# Mutations in a minibinder against KdgA

The target was the bacterial KHG/KDPG aldolase KdgA.

Target sequence: MKKEQVISRIREVGLVAVVRAENEDKALRITEACLEGGVAAIEITFTVPGAHKVIEKLASRFSEDQIILGAGTVLDPETARIAILSGAQYVVSPSLNLETVKLCNRYRVACMPGAMTIREVVECLEAGADIIKVFPGELFGPKIIKAIKGPIPQAELMPTGGVSVDNAAEWIKAGAVALGAGSSLTAGAKTGDYAKITETAKLFLEKIREARGQ

Starting binder sequence: GNSPSSFLDEEEAEEFLEFFQWRIREAKKKGNEEDREMYKKYMKKMLEMMLDRGFFEDEEEMEAEMEELLSQ

Backbone model:
Amino acid sequence: MKKEQVISRIREVGLVAVVRAENEDKALRITEACLEGGVAAIEITFTVPGAHKVIEKLASRFSEDQIILGAGTVLDPETARIAILSGAQYVVSPSLNLETVKLCNRYRVACMPGAMTIREVVECLEAGADIIKVFPGELFGPKIIKAIKGPIPQAELMPTGGVSVDNAAEWIKAGAVALGAGSSLTAGAKTGDYAKITETAKLFLEKIREARGQ
Amino acid sequence: GNSPSSFLDEEEAEEFLEFFQWRIREAKKKGNEEDREMYKKYMKKMLEMMLDRGFFEDEEEMEAEMEELLSQ
């Protein structure tokens, strides 16, 4: 799938599931539950033991029509290269690393570095980042999206951290192009309740559609 | 303490504190005092949100945690 199609599909879905897990099996089960709920955009964090193997398994198990597969917590270009080789179609970082963005651009893979300030957003744009992760979102709340887009209307922002079903509409109405959701989506895994993950995924997408439909 | 429109998971909050520790240490190594002070402010803001949500018994416990995090 070409980079531009990956980005377009992420915007269309409106939600990226951030998958953290203690082992490979749980990462796969969380991912399957999210996919069942319609959240096709998946970010496997490199804090998952064997994350590259999880990415490889997902890339072989699901077609590009079923999954938009990404890697998260990618801190350097070496890890980005491994993620890309494993089948990642986009790379997400908690902060800007210029060499990581250059590498992603070299291989035409979408790159989504994190930013917390106007200066960092500008630096991400100058580096050629595709979507800018606003992280951690709970420090700022939805108003940060409008505050950034006022002086920088060309910035495409994806808040992550503190995003939930209850506030998803506020984030979307503030101008976010997509949302990143972690534990508010995946918490059911802690108690083995993967059906809850699927239910929450459906609810997230309902809230996003409703916010966009007006 | 609980805002109806906000979400704070304890594991996520702890991850963010570790992220801020890392950013503070990197800024210190580079001699970037402006960034170091900025990330300390964000760490403190995160800890204050945790206090409001009952993760600490009082402000003194929160401040002790901040001092411990900054000592590393």

All structures and binding outcomes described here were computed by a predictive model, not measured.

## Phe20Tyr and Arg23Ile

In the binder's first helix, Phe20 rested against target Met116, Pro136 and Leu139, and Arg23 formed a salt bridge with target Glu120. The variant ranked lower than the start, which remained the working design. It could not be placed reliably on the target. Burying a hydroxyl in a nonpolar patch or removing the charge pair may have been responsible.

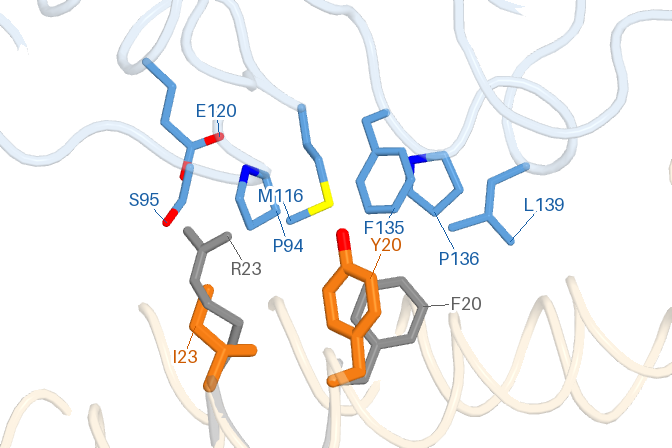
Phe20Tyr and Arg23Ile are overlaid on the earlier pose near target Met116, Glu120, Pro136 and Leu139, with old side chains gray, new ones orange and target residues blue. In every panel, a dashed line is a polar contact in that particular model; only those that persist from model to model count as bonds in the text.

## Glu12Met and Tyr42Trp

Binder Glu12, in the first helix, paired with target Arg20, hydrogen-bonded to the Ser183 backbone and lay near the like-charged Glu138. Binder Tyr42, in the second helix, touched target Met116, Leu139 and Phe140. Predicted binding was about the same, and neither mutation was kept. Met12 leaned on target Gly162, while Trp42 retained the tyrosine's partners. Relief of charge repulsion may have offset the lost polar bonds.

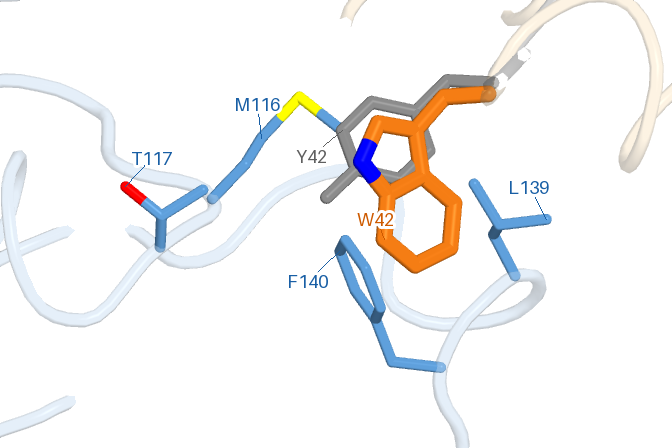
Tyr42Trp is shown with target Met116, Thr117, Leu139 and Phe140.

## Glu11Pro and Glu15Ala

First-helix residues Glu11 and Glu15 formed salt bridges with target Lys190 and Arg20, respectively. The calculation disfavored the variant, and it was dropped. No dependable complex emerged. Both charge pairs were removed, and proline, which lacks a backbone NH, may also have disturbed the helix.

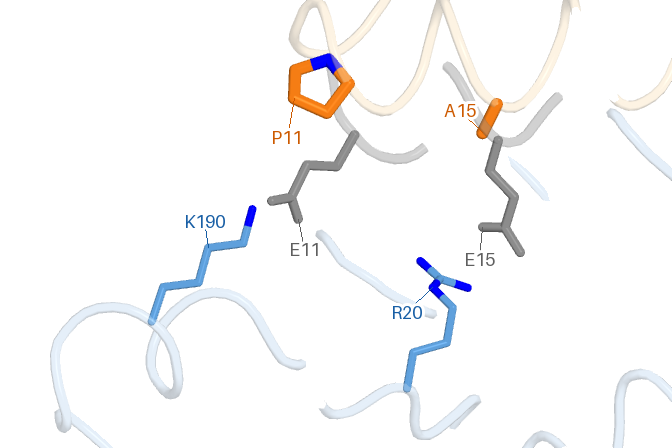
Glu11Pro and Glu15Ala appear with target Arg20 and Lys190.

## Glu11Arg and Glu15Ile

The same glutamates, partners of target Lys190 and Arg20, became arginine and isoleucine. This variant ranked about level with the working design and was not adopted. Arg11 lay against target Lys190 despite their like charges, Ile15 touched target Arg20, and binder Asp9 lost its bridge to Lys190. These bridges appeared dispensable here, perhaps because of new packing, such as binder Trp22 on target Leu75.

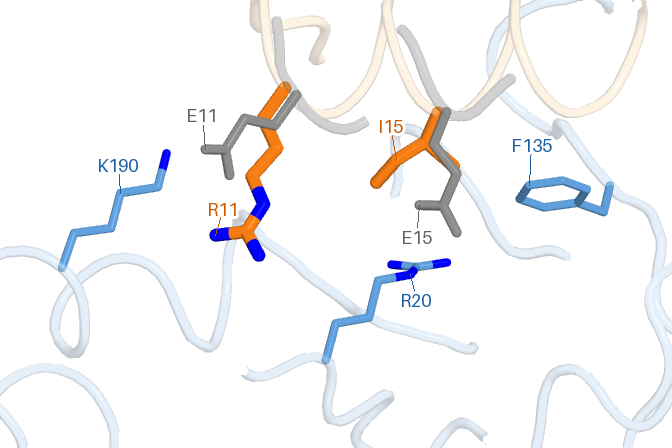
Glu11Arg and Glu15Ile are drawn with target Arg20, Phe135 and Lys190.

## Asp9Val and Met49Glu

Asp9, in the binder's opening loop, touched target Ser183 and paired with Lys190, while second-helix Met49 lay against target Glu138 and Leu139. The mutations were predicted to impair binding and were discarded. The binding position was uncertain, but a new carboxylate near Glu138 could have been repelled, and valine could not pair with Lys190.

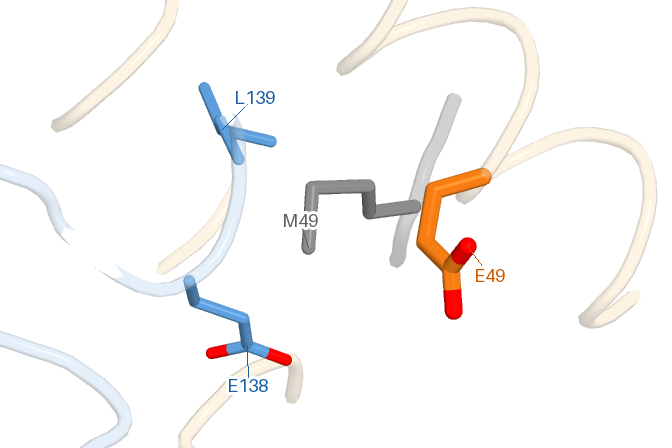
Met49Glu is shown with target Glu138 and Leu139.

## Phe7Tyr and Phe16Tyr

Loop residue Phe7 contacted target Gly162, Ser164 and Ser184, and first-helix Phe16 sat against target Phe135, Pro136, Glu138 and Gly161. Adding a hydroxyl to each ring was predicted to strengthen binding, and this became the working design. Tyr7 hydrogen-bonded to the side chain and backbone of target Ser183. Tyr16 kept most of the earlier packing and hydrogen-bonded to target Glu138. Either hydroxyl may have helped, since each found a polar partner.

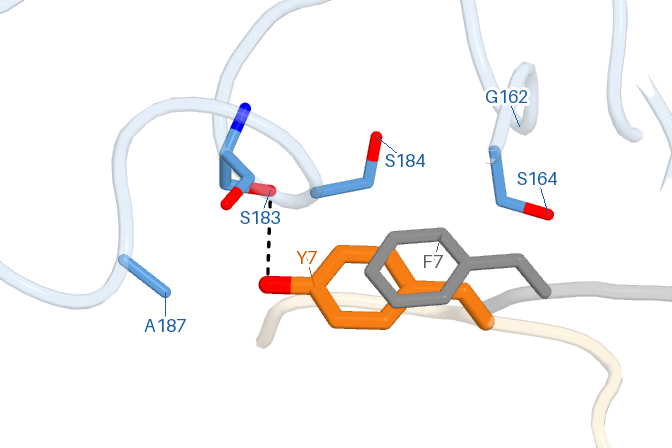
Phe7Tyr appears with target Gly162, Ser164, Ser183 and Ser184.

## Glu12Gly and Arg23Asp

Binder Glu12 engaged target Arg20 and Ser183, while Arg23 touched target Ser95 and paired with Glu120. The variant ranked far lower and was set aside. It had no trustworthy bound arrangement. Aspartate probably faced Glu120 with a repelling charge, and glycine both removed a bonding side chain and may have loosened the helix.

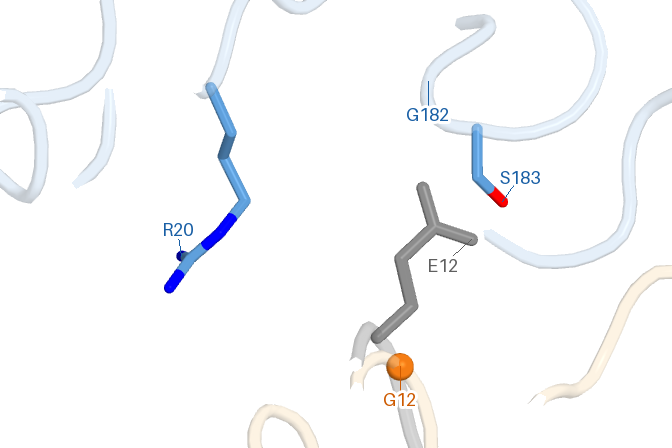
Glu12Gly is drawn with target Arg20, Gly182 and Ser183.

## Ser5His and Met46Val

Loop residue Ser5 grazed target Asp166, and second-helix Met46 rested on target Leu139. The calculation showed no clear preference, so the working design stood. His5 found no lasting partner, whereas Val46 still reached Leu139, suggesting that a smaller nonpolar side chain sufficed there.

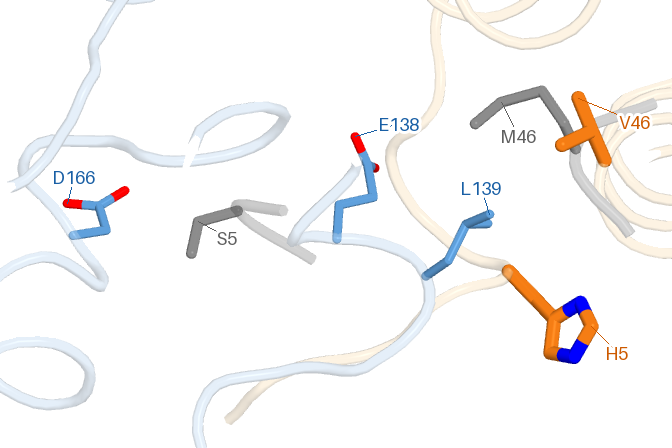
Met46Val and Ser5His are shown with target Glu138, Leu139 and Asp166.

## Trp22Lys and Tyr39Asn

First-helix Trp22 only brushed target Ser95, while second-helix Tyr39 lay on target Met116 and hydrogen-bonded to Glu120. Predicted to weaken binding, the pair was not kept. Lys22 made no persistent contact, and Asn39 scarcely reached Met116. Binder Tyr16 also lost its hold on target Glu138. Asparagine was probably too short to replace tyrosine, although losing the tryptophan may have contributed.

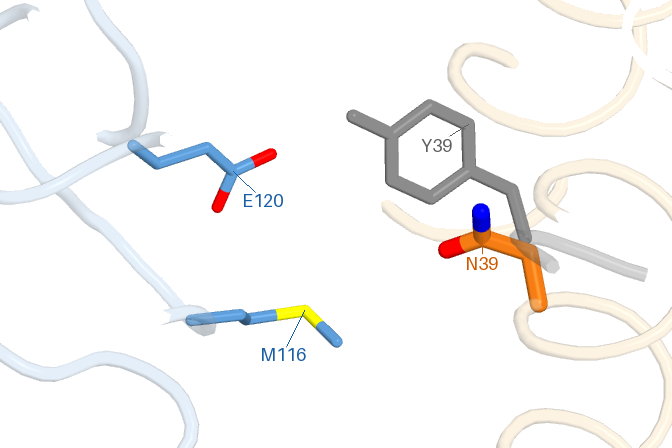
Tyr39Asn appears with target Met116 and Glu120.

## Leu8Phe and Asp9Glu

In the binder's loop, Leu8 touched target Glu138, and Asp9 contacted target Ser183 and Lys190. The variant was disfavored by the calculation and dropped. Glu9 preserved the Lys190 salt bridge, but Phe8 hardly met Glu138, and binder Tyr7 and Glu12 lost some hydrogen bonding to Ser183. The larger side chains may have unseated the loop, outweighing contacts gained elsewhere.

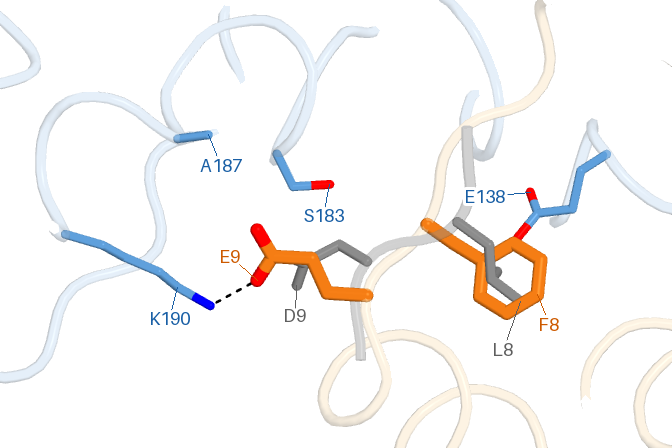
Asp9Glu and Leu8Phe are drawn with target Glu138, Ser183 and Lys190.

## Glu15Leu and Phe20Tyr

Binder Glu15 paired with target Arg20, and Phe20 covered target Met116, Pro136 and Leu139. Together the mutations were predicted to diminish binding, and the working design was retained. No reliable placement was found. Both variants containing Tyr20 had behaved this way, suggesting that its hydroxyl suited the nonpolar patch poorly, though it was never tested alone.

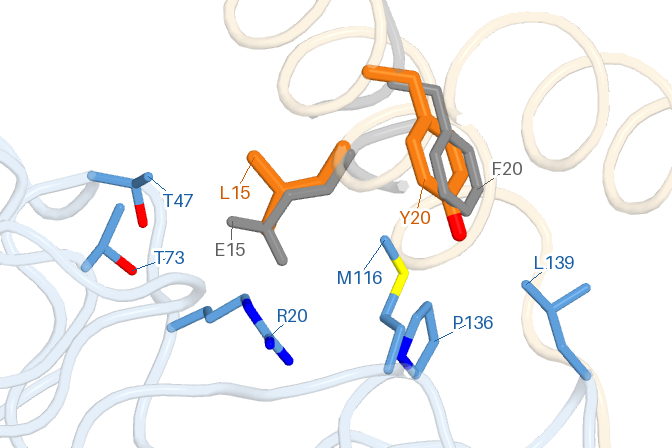
Phe20Tyr and Glu15Leu are shown with target Arg20, Met116, Pro136 and Leu139.

## Glu12Asp and Met49Ile

Binder Glu12 bonded with target Arg20 and Ser183 but sat close to the negative Glu138, which binder Met49 touched. The variant ranked higher and became the working design. Asp12 kept a hydrogen bond to Ser183 but gave up the Arg20 bridge in this model, and Ile49 just grazed target Leu139. Binder Tyr16 gained a hydrogen bond to the target Gly162 backbone, while Tyr7 lost contacts. The shorter acid plausibly eased repulsion from Glu138, but its effect could not be separated from that of Ile49.

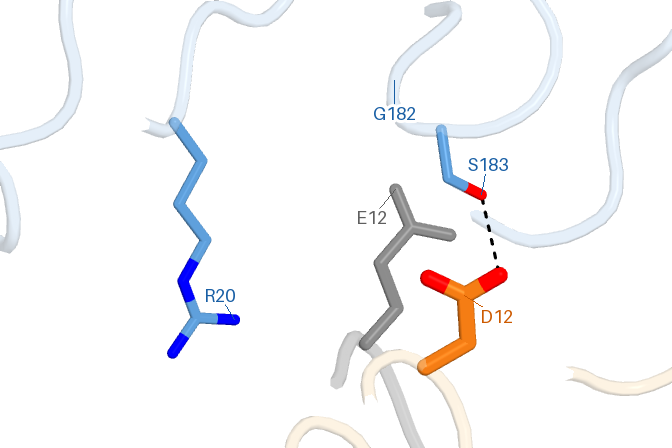
Glu12Asp appears with target Arg20, Gly182 and Ser183.

## Glu15Leu and Met46Phe

Binder Glu15 now touched target Phe135 as well as pairing with Arg20, and Met46 lay on target Leu139. This combination was predicted to impair binding and was rejected. Leu15 touched Arg20 without a salt bridge, and Phe46 only skimmed target Glu138 and Leu139. Because isoleucine had been tolerated at position 15, charge loss alone was an incomplete explanation; a poor fit of Phe46 may also have mattered.

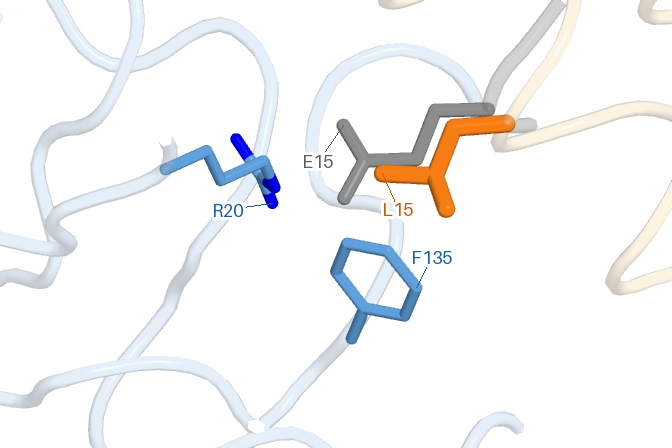
Glu15Leu is drawn with target Arg20 and Phe135.

## Ser3Gly, Phe20Leu and Arg53Lys

Loop residue Ser3 brushed target Asp166, Phe20 contacted target Met116, Pro136 and Leu139, and second-helix Arg53 paired with target Glu138. The calculation favored the variant, and all three mutations were carried forward. Gly3 had no stable partner, Leu20 held Met116 and Leu139, and Lys53 scarcely reached Glu138, which gained a hydrogen bond from binder Ser6. Leucine may have fitted the nonpolar patch more easily, but the contacts did not clearly explain the gain.

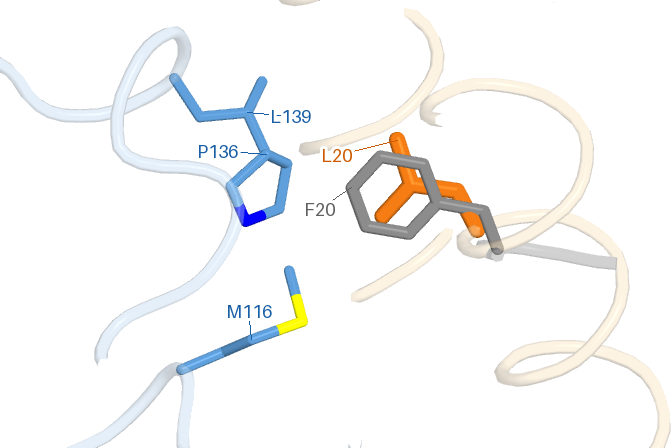
Phe20Leu is shown with target Met116, Pro136 and Leu139.

## Phe19Val and Tyr42Phe

First-helix Phe19 spanned target Pro94, Met116, Phe135 and Pro136, while Tyr42 met target Met116, Leu139 and Phe140. The mutations were predicted to boost binding and entered the working design. Val19 touched only Phe135, and Phe42 added target Thr117 to the tyrosine's partners. Binder Arg23 reached Met116 and hydrogen-bonded to the Pro94 backbone. Valine may have made room for the arginine, and removing the hydroxyl at position 42 may have suited its largely nonpolar surroundings.

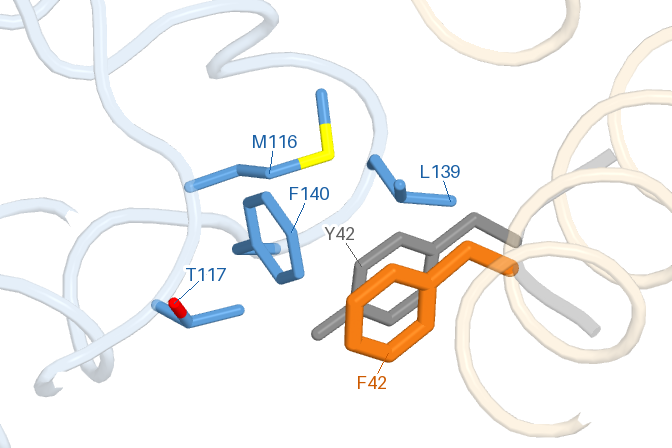
Tyr42Phe appears with target Met116, Thr117, Leu139 and Phe140.

## Tyr7Asp and Tyr16Asn

Binder Tyr7 no longer made a consistent contact, but Tyr16 lay against target Phe135, Pro136, Glu138 and Gly161. The variant ranked lower and was not kept. Asp7 found no steady partner. Asn16 hydrogen-bonded to Glu138 but retained packing only with Pro136, and binder Asp12 now lay near the like charge of Glu138. Loss of the broad ring at position 16 was the likelier cause.

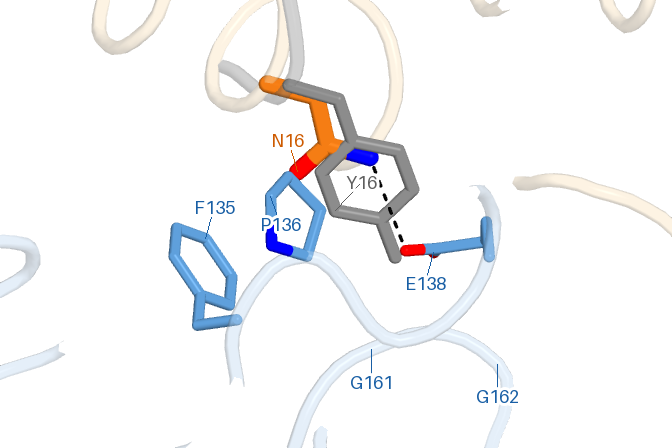
Tyr16Asn is drawn with target Phe135, Pro136, Glu138 and Gly161.

## The final design

The best design combined Ser3Gly, Phe7Tyr, Glu12Asp, Phe16Tyr, Phe19Val, Phe20Leu, Tyr42Phe, Met49Ile and Arg53Lys. It ranked far higher than the start, and its interface was predicted with confidence.

Final binder sequence: GNGPSSYLDEEDAEEYLEVLQWRIREAKKKGNEEDREMYKKFMKKMLEIMLDKGFFEDEEEMEAEMEELLSQ

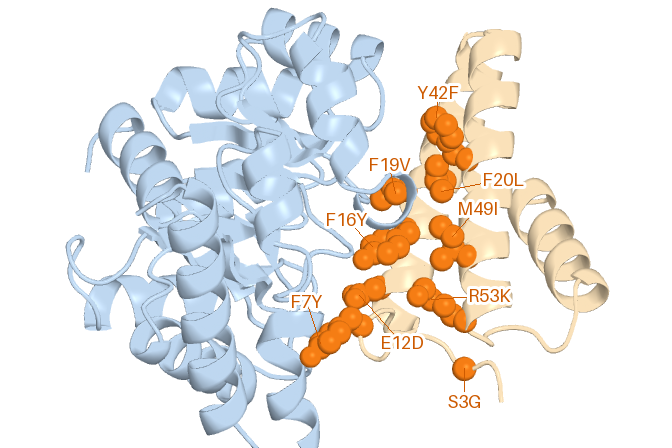
The whole final complex is shown with the target pale blue, the binder pale orange and side chains that differ from the start as orange spheres.

## What the predictions favored

Mutations were always made in groups, so preferences at single positions remained inferences. The predictions favored a nonpolar center, with binder Leu20 and Phe42 on target Met116 and Leu139. Beside it, they favored an aromatic ring at binder position 16 over target Phe135 and Pro136, while a small valine sufficed at 19.

Complementary polar groups surrounded this center. In the final model, binder Arg23 and Tyr39 engaged target Glu120, and Asp12 and Glu15 both paired with target Arg20, with Asp12 also bonding to target Ser183. Binder Asp9 paired with target Lys190, and Asp35, which was never varied, with target Arg119.

The predictions disfavored variants that added a hydroxyl at binder position 20, replaced the rings at 16 or 39 with asparagine, removed Arg23, put leucine at 15 or enlarged loop residues 8 and 9. The same held for variants with proline at 11, glycine at 12 or an acid at 49, next to target Glu138.